# Designing a minibinder against a DUF2188 protein

A methionine lies exposed on a β-sheet of the target, a DUF2188 domain-containing protein from Verrucomicrobiota, with histidines and acidic side chains around it. A 93-residue minibinder is modelled against this surface. All structures and binding outcomes here are computed, not measured.

Target sequence: MDHTTDKIHVMPEDGRWDVEDQDGALLTRDSDKEAAIARARDLARERGLQTVVLHDGDGVTEEIVVET

Starting binder: DFRFRMRLSVYKGAKTIYFVMKIGGRRLYAEYVRRDGDVLVLRHRNRTLRLRVEFISETSAIAWIYDENGRLLIRALARFSLITYARLRALLQ

Modelled complex:
Amino acid sequence: MDHTTDKIHVMPEDGRWDVEDQDGALLTRDSDKEAAIARARDLARERGLQTVVLHDGDGVTEEIVVET
Amino acid sequence: DFRFRMRLSVYKGAKTIYFVMKIGGRRLYAEYVRRDGDVLVLRHRNRTLRLRVEFISETSAIAWIYDENGRLLIRALARFSLITYARLRALLQ
């Protein structure tokens, strides 16, 4: 299983933060940035994924390593 | 339908440039691999996508996405920010 290439994405949208898989399926949504990131880390861990990608509103991403 | 609309965003990470393509309300997350002439080669999961753009303005372009075999998957009117435009121009230089 090649799960290490998939990532969970945290994307800003209309004043909230969407947490999505690589295909854009909405996993959860939160108005609080840090809550969305925390949830994304939990989801990545549950799925055996090592990376959460935080997309910033200024077009910069941050890659967050998830401990397994 | 070959008349799709796309919101295209190019995000810079430390090691990876992400192409986020929103079509029909659904996002597809891809990673930039390299430029091949006027084509931007992207990776989505275990698949290669080939993206060609023809700029109409600083905020719009016609976009063609092909699979690795050259089969056209989608032709769309793409919209983007000025920051994304600048990044696309930089990659295509």

That methionine is the target's M11. Each round mutates the parent, meaning the best binder so far, and the mutations carry forward only if the variant improves on it.

## Round 1

Problem: Does the Y29W, R87Y variant weaken or strengthen the binder's association with the target?

Solution: It is predicted to weaken it greatly. On binder strand 3, W29 keeps most of the tyrosine's contacts but no longer rests against target E20. In the binder's helix, Y87 still hydrogen-bonds to the backbone of target G59. Binder V20 loses target M11, so the larger ring at 29 may unsettle its neighbours, though neither mutation is tested alone.

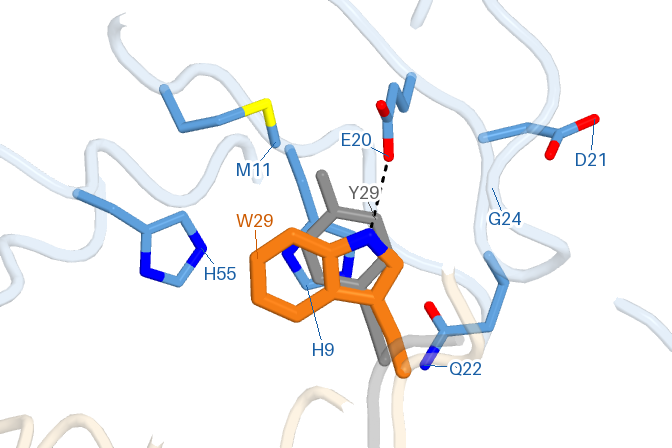
Y29W near target H9, M11, E20, Q22 and H55, with the old side chain gray, the new one orange and target residues blue. Throughout, dashed lines are the polar contacts of just the one model drawn; the text follows the consensus of the predictions, so the two can differ.

## Round 2

Problem: Is binding gained or reduced with Y11D and G24R?

Solution: Gained, by prediction, and both mutations carry forward. On strand 1, D11 gives up the tyrosine's packing against target M11, H55, G59 and T61, while it and binder V10 gain backbone hydrogen bonds with target T61. Binder R24, in a loop, makes no lasting contact. Better strand pairing may outweigh placing an acid near target E63.

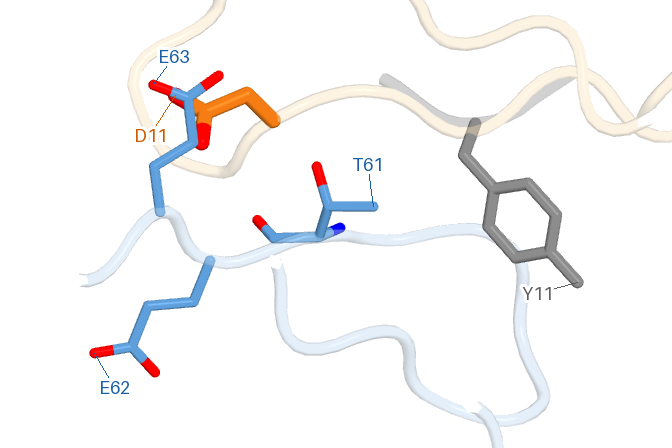
Y11D beside target T61, E62 and E63, with the old binder laid onto the new pose.

## Round 3

Problem: Assess whether R27L with R45Q damages binding.

Solution: It does; predicted binding suffers severely, and the variant cannot be placed reliably. In the parent, strand 3's R27 forms salt bridges with target E13, D18 and E20, and loop residue R45 with target D6 and D23. Neutral replacements presumably leave both acidic patches without a countercharge.

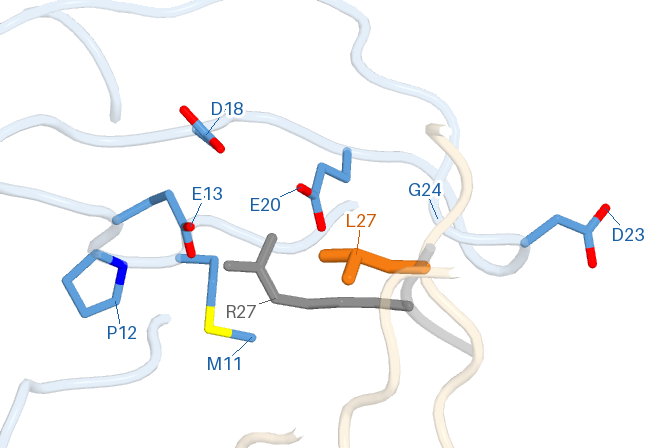
R27L with target M11, E13, D18 and E20.

## Round 4

Problem: Do R26F and R27N compromise binding relative to the parent?

Solution: Yes, they are predicted to. Binder N27 keeps the backbone pairing with target G24 and hydrogen-bonds to target E20, but the salt bridges disappear. Next to it, F26 only grazes the target's D23–G24 loop, where arginine donated a hydrogen bond. Lost reach and charge are plausible causes.

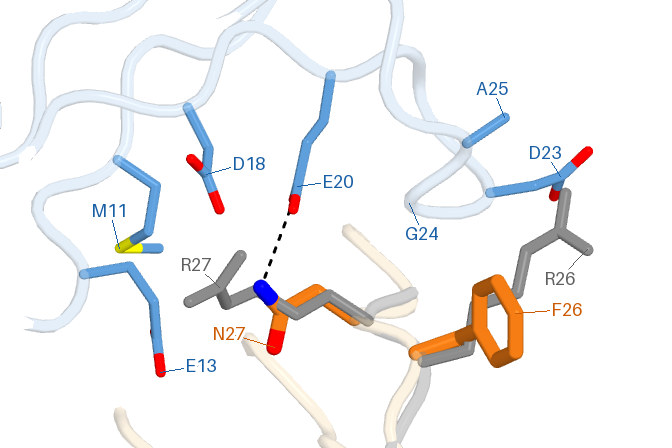
R27N and R26F with target E13, D18, E20, D23 and G24.

## Round 5

Problem: Does combining R26L and N46V weaken or strengthen the association?

Solution: It weakens it in the model. Binder R26 hydrogen-bonds to the backbone of target D23 and lies against target G24 and A25, and leucine keeps none of this. Binder loop residue N46 has only fleeting contact with target D2 and T5 to lose, making position 26 the likelier cause.

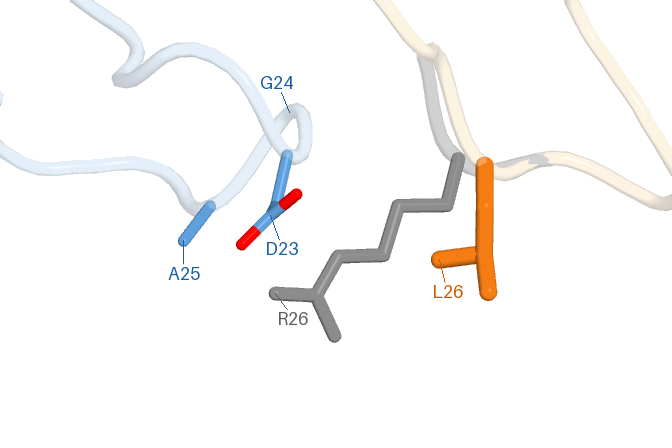
R26L beside target D23, G24 and A25.

## Round 6

Problem: Is binding gained or reduced with R26I and R47K?

Solution: Reduced, as computed. Binder I26 merely brushes target D23, while position 47, on strand 5, has no stable contact before or after. The target loop seems to prefer arginine's hydrogen-bonding tip to a hydrophobic side chain.

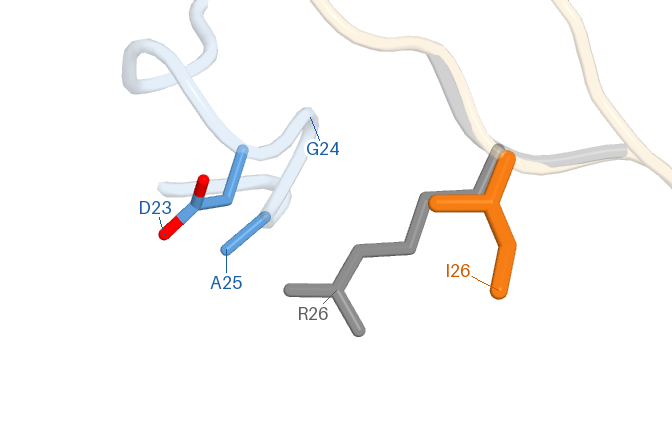
R26I beside target D23, G24 and A25.

## Round 7

Problem: Assess whether D11E, Y29N and R87F together damage binding.

Solution: They do; modelled binding suffers badly, and the binder shifts. Its Y29 lies against target H9, M11, E20, Q22 and H55, whereas N29 reaches only H9. Binder F87 touches target G59 but loses the hydrogen bond. Binder E11 gains one to target H55, apparently too little to compensate.

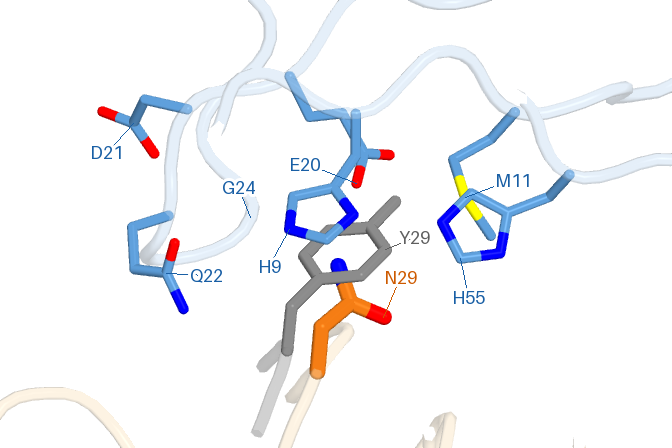
Y29N among target H9, M11, E20, Q22 and H55.

## Round 8

Problem: Do D11Q and R27Y compromise binding relative to the parent?

Solution: Yes, heavily, according to the prediction. No dependable bound arrangement emerges, so the new contacts are unknown. Tyrosine cannot replace binder R27's salt bridges to target E13, D18 and E20, which is a likely cause, although D11Q may contribute.

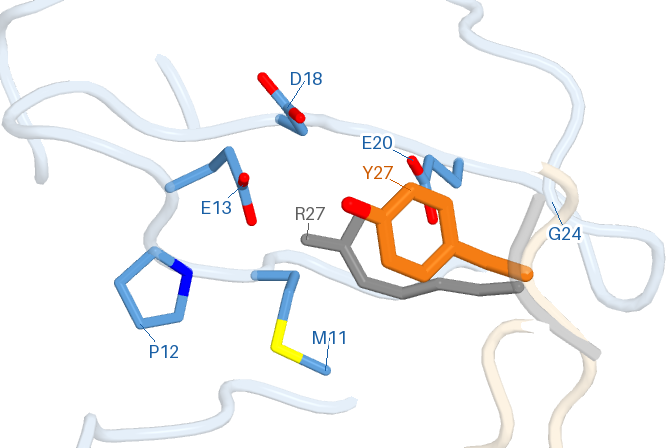
R27Y near target M11, E13, D18 and E20, with the variant laid onto the parent's pose.

## Round 9

Problem: Does the L8I, I83R variant weaken or strengthen the association?

Solution: It is predicted to strengthen it, and becomes the parent. In the binder's helix, I83 makes no lasting contact, but the longer, positive R83 forms a salt bridge with target D58 and hydrogen-bonds to its backbone. This probably explains the gain, since position 8 on strand 1 only skims target G59 either way, but the two mutations are not separated.

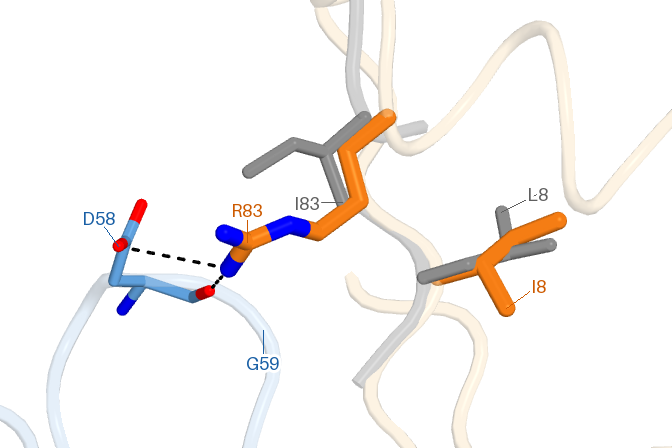
I83R and L8I with target D58 and G59.

## Round 10

Problem: Is binding gained or reduced with R26K and R27G?

Solution: Sharply reduced, in the model. Binder G27 still pairs with the backbone of target G24, but has no side chain to cover target M11 or reach the nearby acids. Binder K26 loses hold of the target's D23–A25 loop despite staying positive, suggesting that charge alone is insufficient there.

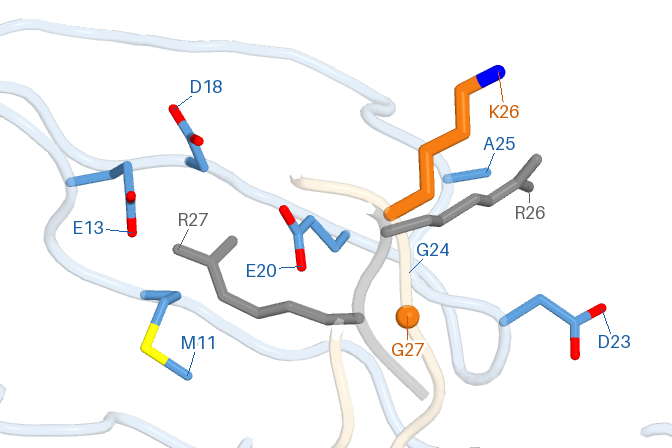
R27G and R26K with target M11, E13, D18, E20 and D23–A25.

## Round 11

Problem: Assess whether K12E with E31A damages binding.

Solution: It does; computed binding suffers greatly. On strand 1, K12 packs against target V60 and pairs with the backbone of target T61, while E12 hardly meets T61. On strand 3, A31 loses the salt bridge to target K7. Either loss could matter, and binder T16 also lets go of target E63.

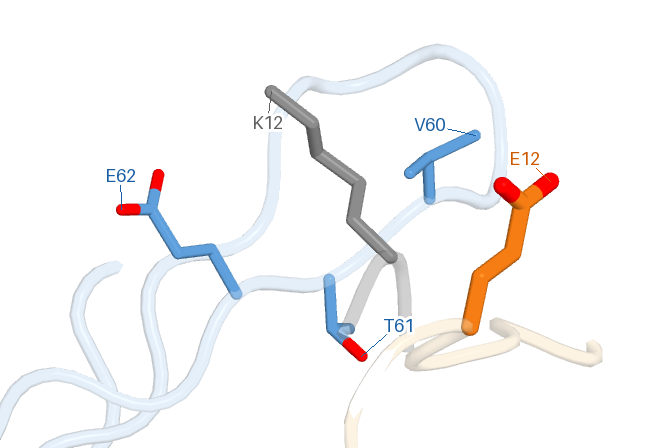
K12E beside target V60, T61 and E62.

## Round 12

Problem: Do A14P, K22R and D38N compromise binding relative to the parent?

Solution: No, they are a predicted improvement, and all carry forward. On strand 2, R22 turns lysine's marginal contact with target E13 into a salt bridge, perhaps through its longer reach. In the binder's loops, P14 grazes target T61 and N38 makes no stable contact. Binder D11 also gains a hydrogen bond to target H55, so the credit cannot be assigned to one change.

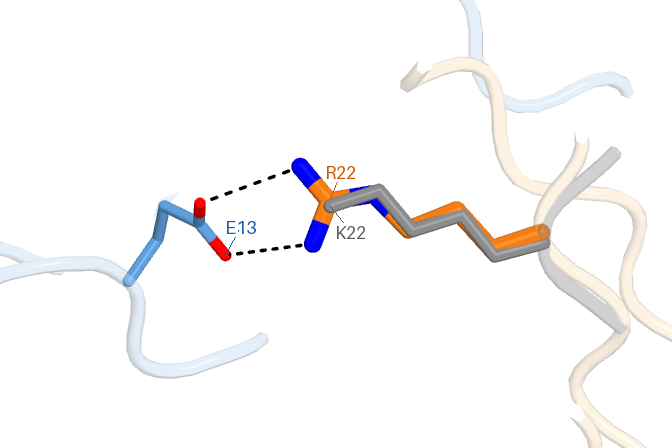
K22R beside target E13.

## Round 13

Problem: Does the R26E, Y29H variant weaken or strengthen the association?

Solution: It weakens it greatly, by prediction. Binder H29 hydrogen-bonds to target H9 and E20, but the smaller ring no longer packs against target E20 or H55. Binder E26 loses the target's D23–A25 loop, possibly repelled by its negative charge.

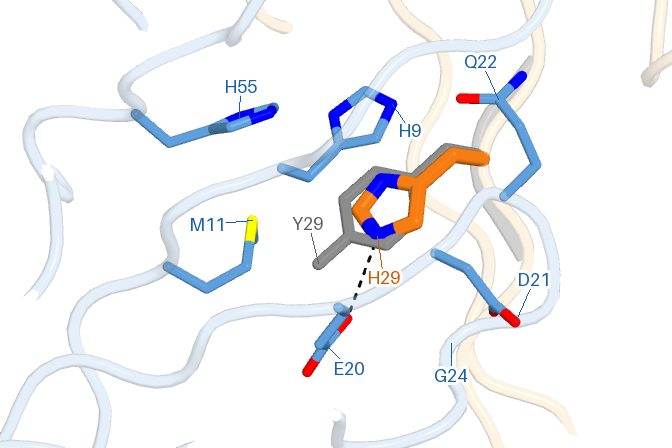
Y29H among target H9, M11, E20, Q22 and H55.

## Round 14

Problem: Is binding gained or reduced with R22Y and Y29N?

Solution: Predicted binding is much reduced. Binder Y22 trades the salt bridge with target E13 for a glancing touch on target M11, and binder N29 again retains only target H9. Binder R27 also loses its backbone pairing with target G24, suggesting that strand 3 loosens.

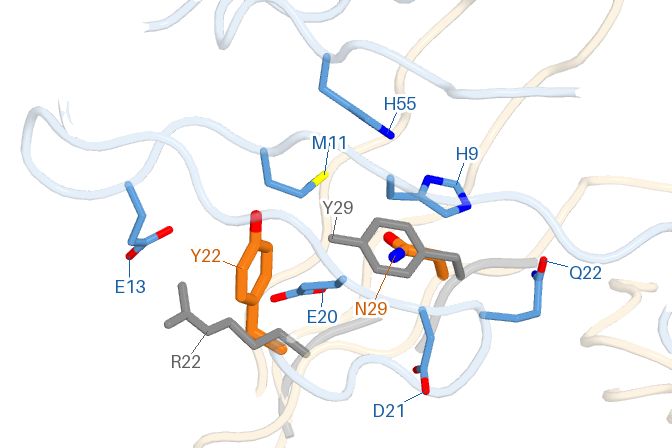
Y29N and R22Y with target H9, M11, E13, E20 and H55.

## Round 15

Problem: Assess whether Y29L with R45M damages binding.

Solution: It does; binding is expected to suffer severely. Binder L29 still contacts target H9 and M11, but loses target Q22 and H55 and has no hydroxyl for target E20. Binder M45 lies against target Q22 and D23 without salt bridges. Hydrophobic contact seems a poor substitute for these polar bonds.

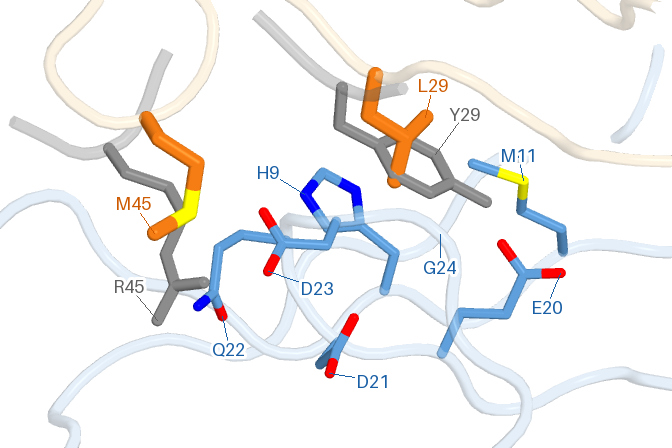
Y29L and R45M with target H9, M11, E20, Q22 and D23.

## Round 16

Problem: Do D11L and R45Y compromise binding relative to the parent?

Solution: Yes, they compromise it in the model. Binder L11 stays against target H55 and G59 but cannot hydrogen-bond to the histidine. Binder Y45 keeps its packing and bonds to the backbone of target Q22, yet forfeits the salt bridges to target D6 and D23. With packing preserved, lost polar bonds are the likely cost.

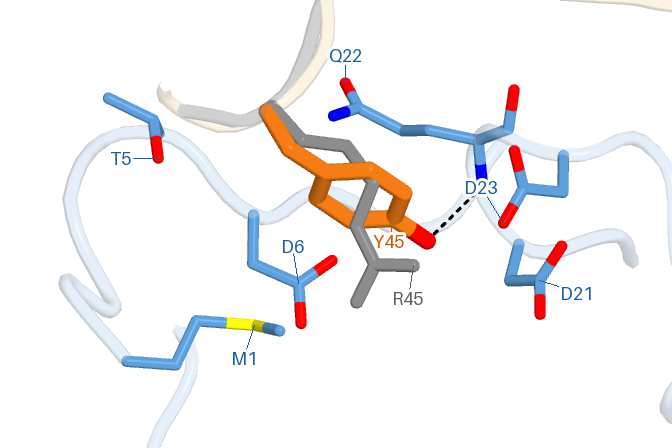
R45Y near target D6, Q22 and D23.

## Round 17

Problem: Does the G13V, R27Y, Y29N variant weaken or strengthen the association?

Solution: It drastically weakens the predicted association, leaving no trustworthy model of the complex. In the parent, loop residue G13 makes a backbone hydrogen bond to target T61, while binder R27 and Y29 both engage target M11 and E20. Replacing that pair probably dismantles the centre of the interface, and valine's share is unknown.

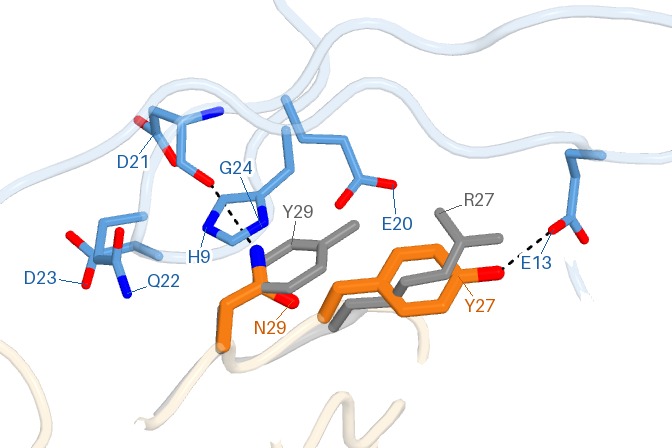
R27Y and Y29N with target H9, E13, E20, Q22 and G24.

## Round 18

Problem: Is binding gained or reduced with P14L, R43M and R87H?

Solution: Reduced, as modelled. Binder H87 loses arginine's hydrogen bond to the backbone of target G59, perhaps because it is shorter. Binder L14 loses a faint contact with target T61, and M43 on strand 4 gains one with target T5. Binder D11 also leaves target H55 while binder V10 gains backbone pairing, so the contacts do not single out a cause.

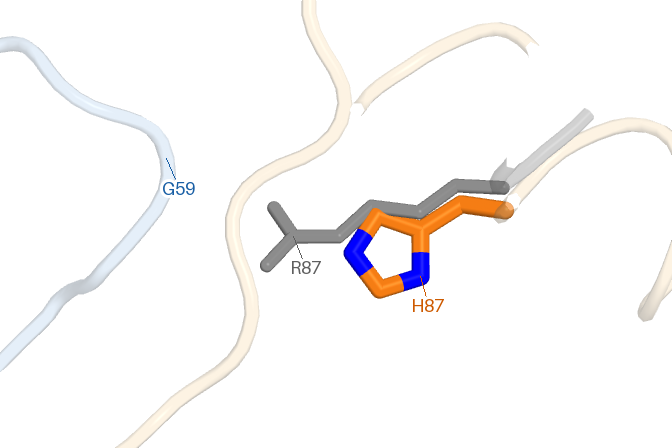
R87H beside target G59.

## What this target wants

The best design comes from round 12 and is predicted to bind far better than the start. It carries L8I, Y11D, A14P, K22R, G24R, D38N and I83R.

Final binder: DFRFRMRISVDKGPKTIYFVMRIRGRRLYAEYVRRDGNVLVLRHRNRTLRLRVEFISETSAIAWIYDENGRLLIRALARFSLRTYARLRALLQ

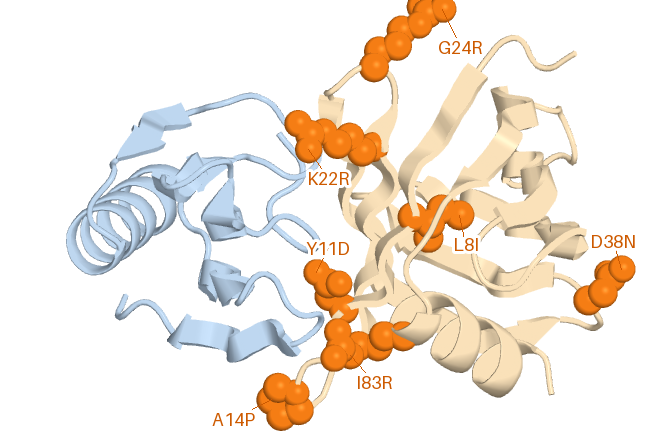
The final complex, with the target pale blue, the binder pale orange and side chains that differ from the start as orange spheres.

Every round combines mutations, so preferences at single positions are inferences. At the centre, the predictions favor tyrosine at binder position 29, with its ring against target H9, M11 and H55 and its hydroxyl suited to target E20. Variants with tryptophan, histidine, leucine or asparagine there all fare far worse. Binder Y18 and V20 extend this packing.

Around the centre, the predictions favor arginines: binder R27 for target E13, D18 and E20, R22 for target E13, R45 for target D6 and D23, and R83 for target D58. Binder R26 and R87 hydrogen-bond to the backbone of target loops. Acids suit particular spots, with binder E31 facing target K7 and binder D11 facing target H55, while binder K12 pairs its backbone with target G59 and T61.

The predictions argue against replacing these interface arginines with hydrophobic, short or acidic residues, assuming that lysine can stand in for them, or disturbing the backbone pairing of binder strands 1 and 3 with the target.